# A nanobody against a Helicobacter Se/S carrier-like protein

A methionine, with its flexible, sulfur-bearing side chain, lies just past a lysine-rich stretch near the N-terminus of the target, a putative Se/S carrier protein-like domain-containing protein from Helicobacter sp. MIT 99-5507. The binder was a 114-residue nanobody.

Target sequence: MQKKKNKAMKGYLIFDVDFYAFQVEKLLKQSKISHKITTIPREISSDCGIAIYIDDFSLVDLLLTNYNIPYKFKEIKN

Starting nanobody: QVQLVESGGGLVQAEGSLRLSCLVSGDTSDDDSIGWYRQAPGKQREFVARILSGGSIDYADSVRGRFTISKDNSKKTLYLQMGSLQPEDTAVYYCRLIEGSRYWGQGTQVTVSS

All structures and binding effects here were computed, not measured. Numbering runs sequentially along each chain, without an antibody scheme. Mutations always refer to the binder, and each variant was compared with the working design, the best so far. Initially this was the starting nanobody, which had no reliable placement on the target.

## 1. Variant D58N

D58N, in CDR2, was inferior by the score. It replaced a carboxylate with a neutral amide of similar size. Neither version docked convincingly, so no contact explained the difference.

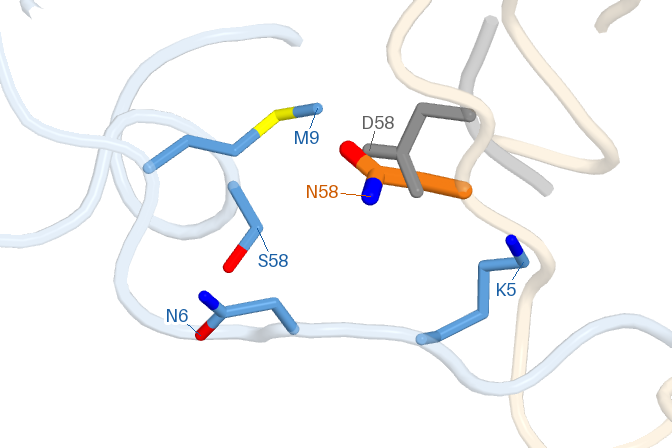
D58N near target K5, N6, M9 and S58, with the old side chain gray, the new one orange and target residues blue. In every panel, a dashed line is a polar contact in that particular model; only those that persist from model to model count as bonds in the text.

## 2. Variant D58N/G100A

D58N/G100A came out behind in the prediction. Alanine added a methyl group to CDR3 and restricted its backbone, but the pose remained uncertain. The pair was discarded.

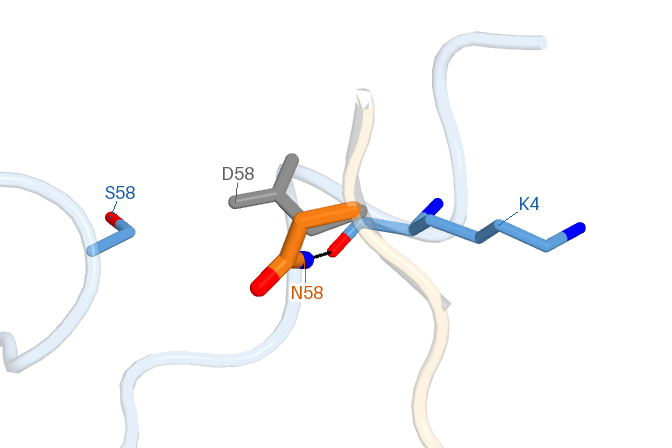
D58N near target K4 and S58, with the old binder overlaid on the new pose.

## 3. Variant S56T/E99K

Predicted binding was weaker with S56T/E99K. The mutations added a branched side chain to CDR2 and reversed a charge in CDR3. Without a dependable pose, neither could be assigned the loss.

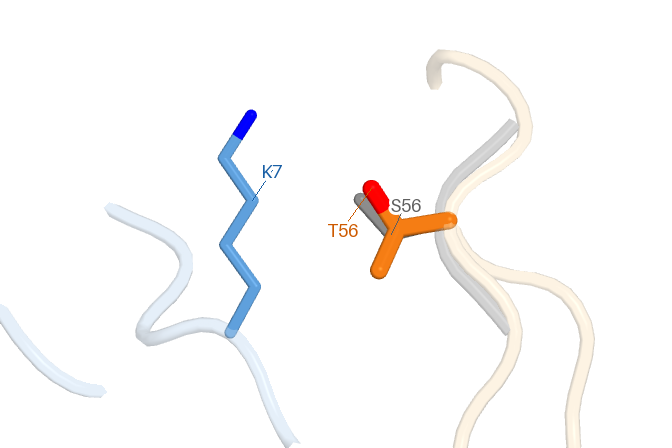
S56T near target K7, with the old binder overlaid on the new pose.

## 4. Variant G100P/R102I

G100P/R102I was computed to be unfavorable. Proline constrained CDR3, and isoleucine replaced a positive charge with hydrocarbon. No credible interface emerged, and the starting nanobody remained the working design.

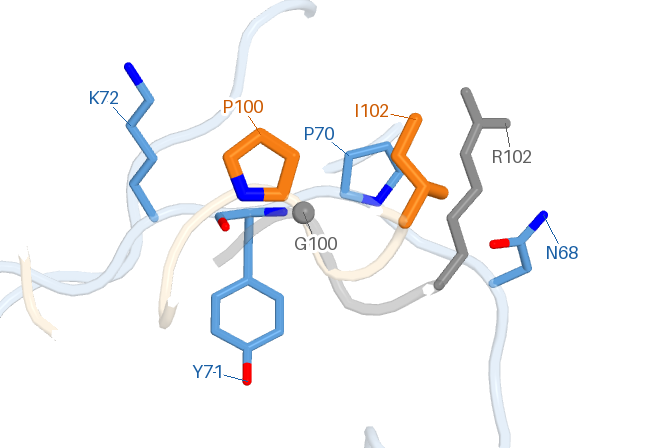
G100P/R102I near target N68, P70, Y71 and K72.

## 5. Variant L52R/I98F

L52R/I98F came out ahead in the prediction and became the working design. The binder now had a defined pose. In CDR2, R52 hydrogen-bonded to the backbone of target K7 and A8, lay against M9 and formed a salt bridge with E75. Arginine suits such a mixed site because its aliphatic stem can pack while its charged tip donates hydrogen bonds. In CDR3, F98 also rested on target M9. This variant could not separate the two contributions.

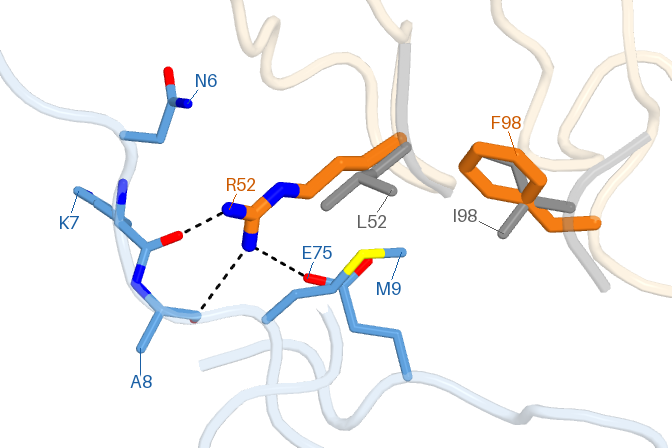
L52R/I98F near target K7, A8, M9 and E75, with the old binder overlaid on the new pose.

## 6. Variant D58N

On the new working design, D58N was inferior by the score. Binder D58 had packed against target N6, and with asparagine the pose became unreliable. The negative charge may have suited this lysine-rich loop, although D58 showed no salt bridge.

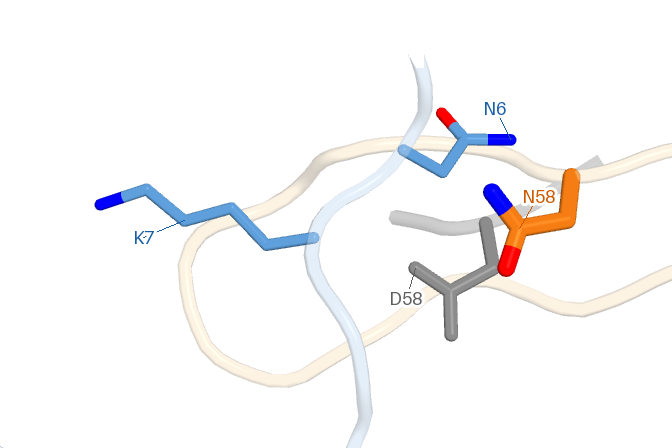
D58N beside target N6 and K7.

## 7. Variant D58E

D58E gave weaker predicted binding. Glutamate kept the charge but added a methylene where aspartate had met target N6, and the placement again became uncertain. Together with D58N, this suggested that both length and charge mattered, so D58 stayed.

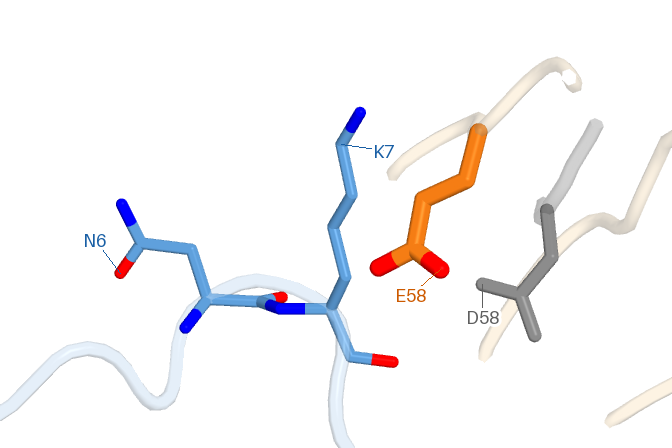
D58E beside target N6 and K7.

## 8. Variant D58S/Y59W

D58S/Y59W fell far behind in the prediction. Both CDR2 residues had met target N6, D58 by packing and Y59 through a backbone hydrogen bond. With a small neutral serine beside a bulky tryptophan, no trustworthy pose remained. Either mutation could have disturbed this contact.

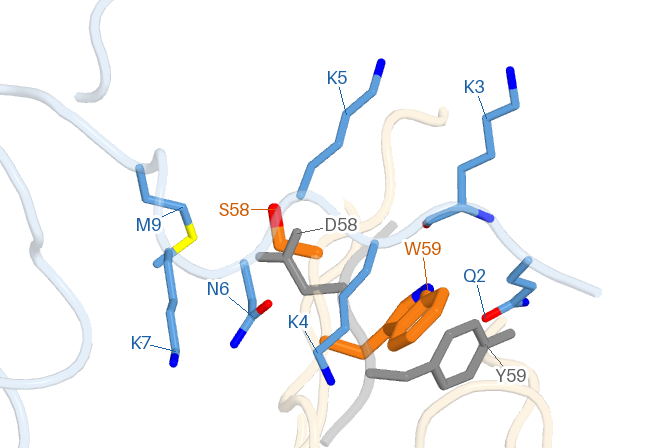
D58S/Y59W near target residues Q2 through K7 and M9.

## 9. Variant R52I/D58N

R52I/D58N was computed to be strongly unfavorable, and the binder lost its defined pose. Isoleucine's side chain could not reproduce arginine's bonds to target K7, A8 and E75. Since D58N alone had cost less, losing R52 probably added to the damage.

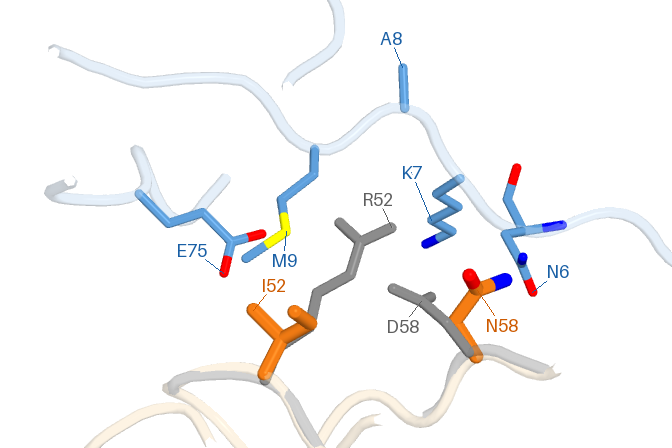
R52I/D58N laid onto the earlier pose, near target N6, K7, A8, M9 and E75.

## 10. Variant S53G

S53G left predicted binding about the same. In CDR2, serine had hydrogen-bonded to target K77, whereas glycine only grazed E75 and K77. The hydroxyl apparently contributed little, but the working design kept S53.

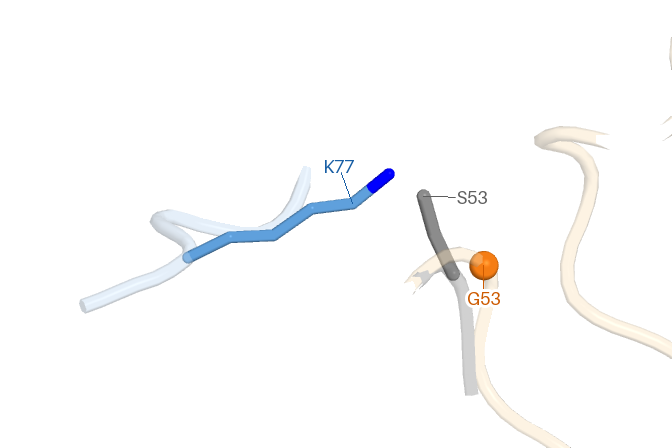
S53G beside target K77.

## 11. Variant F98I

F98I was far superior by the score and was carried forward. Phenylalanine had packed on target M9, while the restored isoleucine reached both M9 and F57. A compact, branched side chain seemed to fit this hydrophobic patch better than a flat ring. The working design now differed from the start only by L52R, so the arginine accounted for the gain in variant 5.

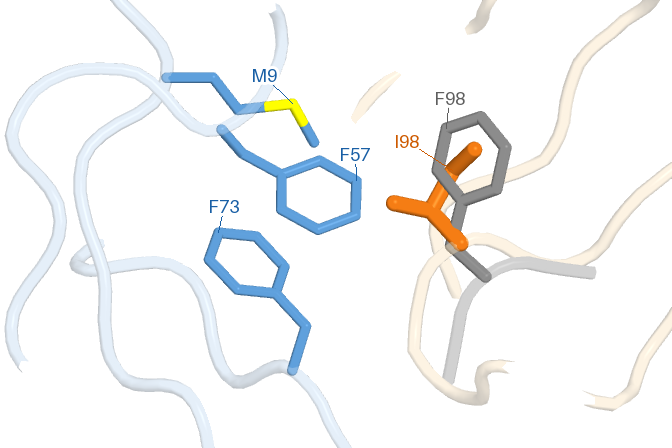
F98I among target M9, F57 and F73.

## 12. Variant R52I

Predicted binding was much weaker with R52I. Isoleucine packed on target M9, F57 and F73 but gave up the bonds to K7, A8 and E75, and the pose shifted. Binder R50 moved from target M9 to F57 and S58, and binder G54 gained a backbone hydrogen bond to target K77. Meanwhile, binder Y37 lost target L62, and binder D58 lost target N6. The new packing apparently could not replace arginine's polar anchoring, so R52 stayed.

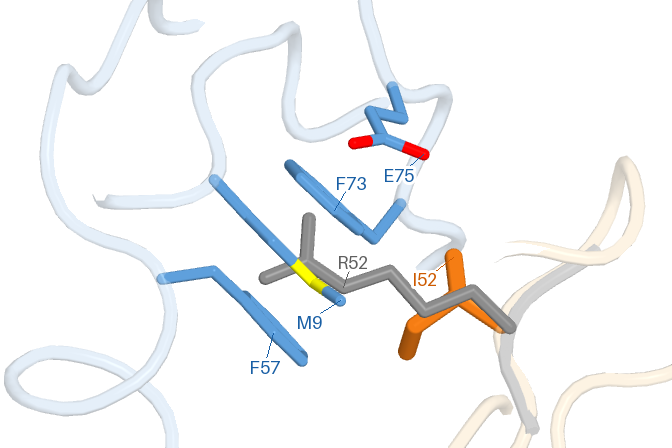
R52I near target M9, F57, F73 and E75, with the old binder overlaid on the new pose.

## 13. Variant D31Y/S101R

D31Y/S101R came out far behind in the prediction. Position 31 in CDR1 made no lasting contact before or after. In CDR3, S101 had packed on target P70 and Y71 and bonded to the Y71 backbone through both its backbone and its hydroxyl, while R101 kept none of this. Binder E99 also lost its backbone bond to target F73, and binder R52 its bond to target A8. A new salt bridge from binder D32 to target K77 did not compensate. Arginine was probably too long for serine's place, though it was not tested alone.

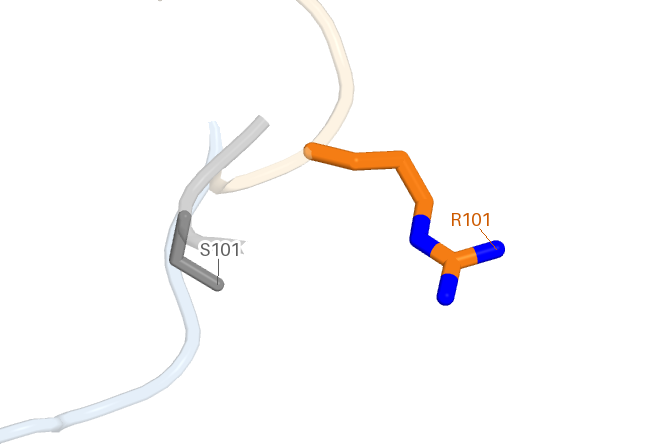
S101R with the old binder overlaid on the new pose and no target residue close enough to draw.

## 14. Variant S33H/E99R

S33H/E99R was roughly neutral by the score and was not kept. In CDR1, S33 had only brushed target M9 and E75, whereas histidine packed on both and hydrogen-bonded to E75. Position 99 retained its bond to target F73 despite the charge reversal, as a backbone-to-backbone contact can. Binder W104 lost its packing on target T65, so gains and losses may have cancelled.

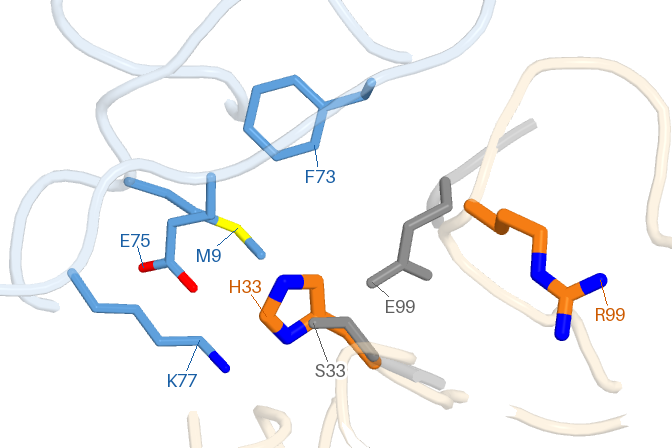
S33H/E99R near target M9, F73, E75 and K77.

## 15. Variant R52T/I98V

R52T/I98V was markedly inferior by the score, with no reliable pose. Threonine was probably too short to span the target's K7, A8 and E75 as arginine had. Valine offered one carbon fewer to target M9 and F57. Both positions changed together, leaving valine's own effect unknown.

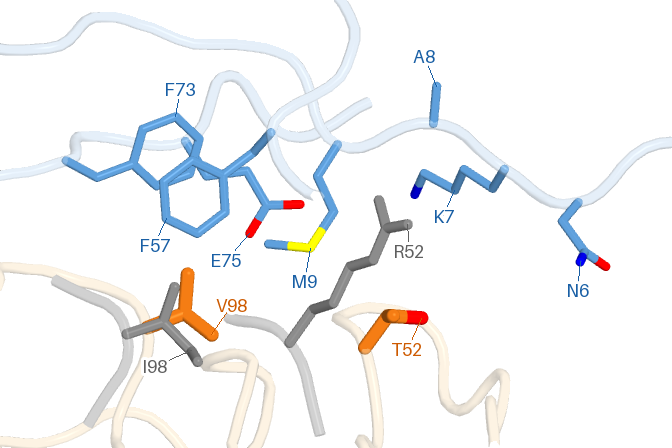
R52T/I98V near target K7, A8, M9, F57, F73 and E75.

## 16. Variant I34M/G100F

I34M/G100F was computed to be favorable and became the working design. In CDR3, G100 had made only faint contact with target Y71 and K72, while F100 packed on K72, plausibly against the lysine's aliphatic stem. Binder E99 gained packing on target F73, although binder R52 now lay near the like charge of target K77. Position 34 in CDR1 had no stable target contact in either form. The ring offered the more direct explanation, but an indirect effect of M34 could not be excluded.

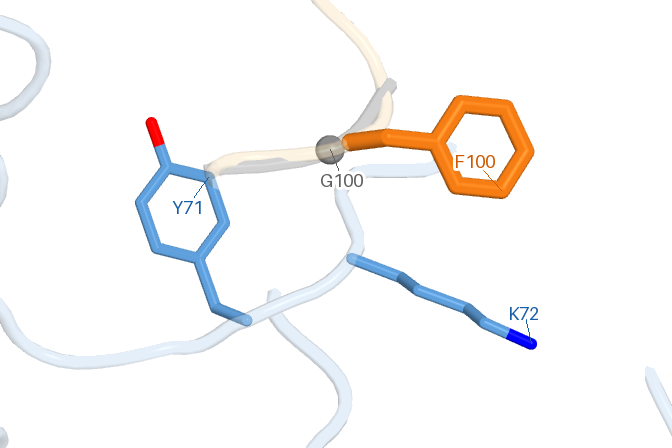
G100F beside target Y71 and K72.

## The resulting design and the target's preferences

The best design was I34M/L52R/G100F. Its predicted binding was far stronger than that of the start, and its interface was modelled with moderate confidence.

Final nanobody: QVQLVESGGGLVQAEGSLRLSCLVSGDTSDDDSMGWYRQAPGKQREFVARIRSGGSIDYADSVRGRFTISKDNSKKTLYLQMGSLQPEDTAVYYCRLIEFSRYWGQGTQVTVSS

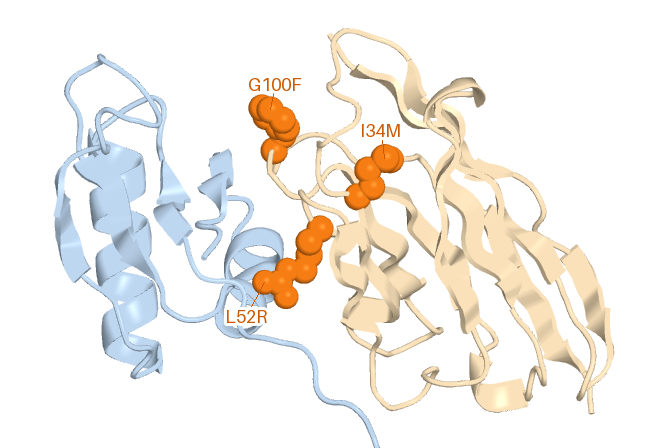
The final complex, with the target pale blue, the binder pale orange and side chains that differ from the start as orange spheres.

The predictions favored a long, positively charged hydrogen-bond donor at binder position 52, where arginine joined the target's K7 and A8 backbone, M9 and E75. They preferred isoleucine to phenylalanine at 98, against target F57, and a short acidic residue at 58, beside target N6. Along target P70 to F73, they favored backbone pairing through binder residues 99 and 101, with a small hydroxyl at 101 and, more tentatively, an aromatic ring at 100.

Other modelled contacts were never tested by mutation. Binder Y37 met target D61 and L62, binder R96 bonded to target D61 and Y71, and binder R50, R64 and W104 touched target M9, N6 and T65, respectively. Positions 33, 53 and 99 appeared more tolerant. The predictions argued against shorter, uncharged residues at 52, a neutral or longer side chain at 58, a phenyl ring at 98 and probably bulk at 101.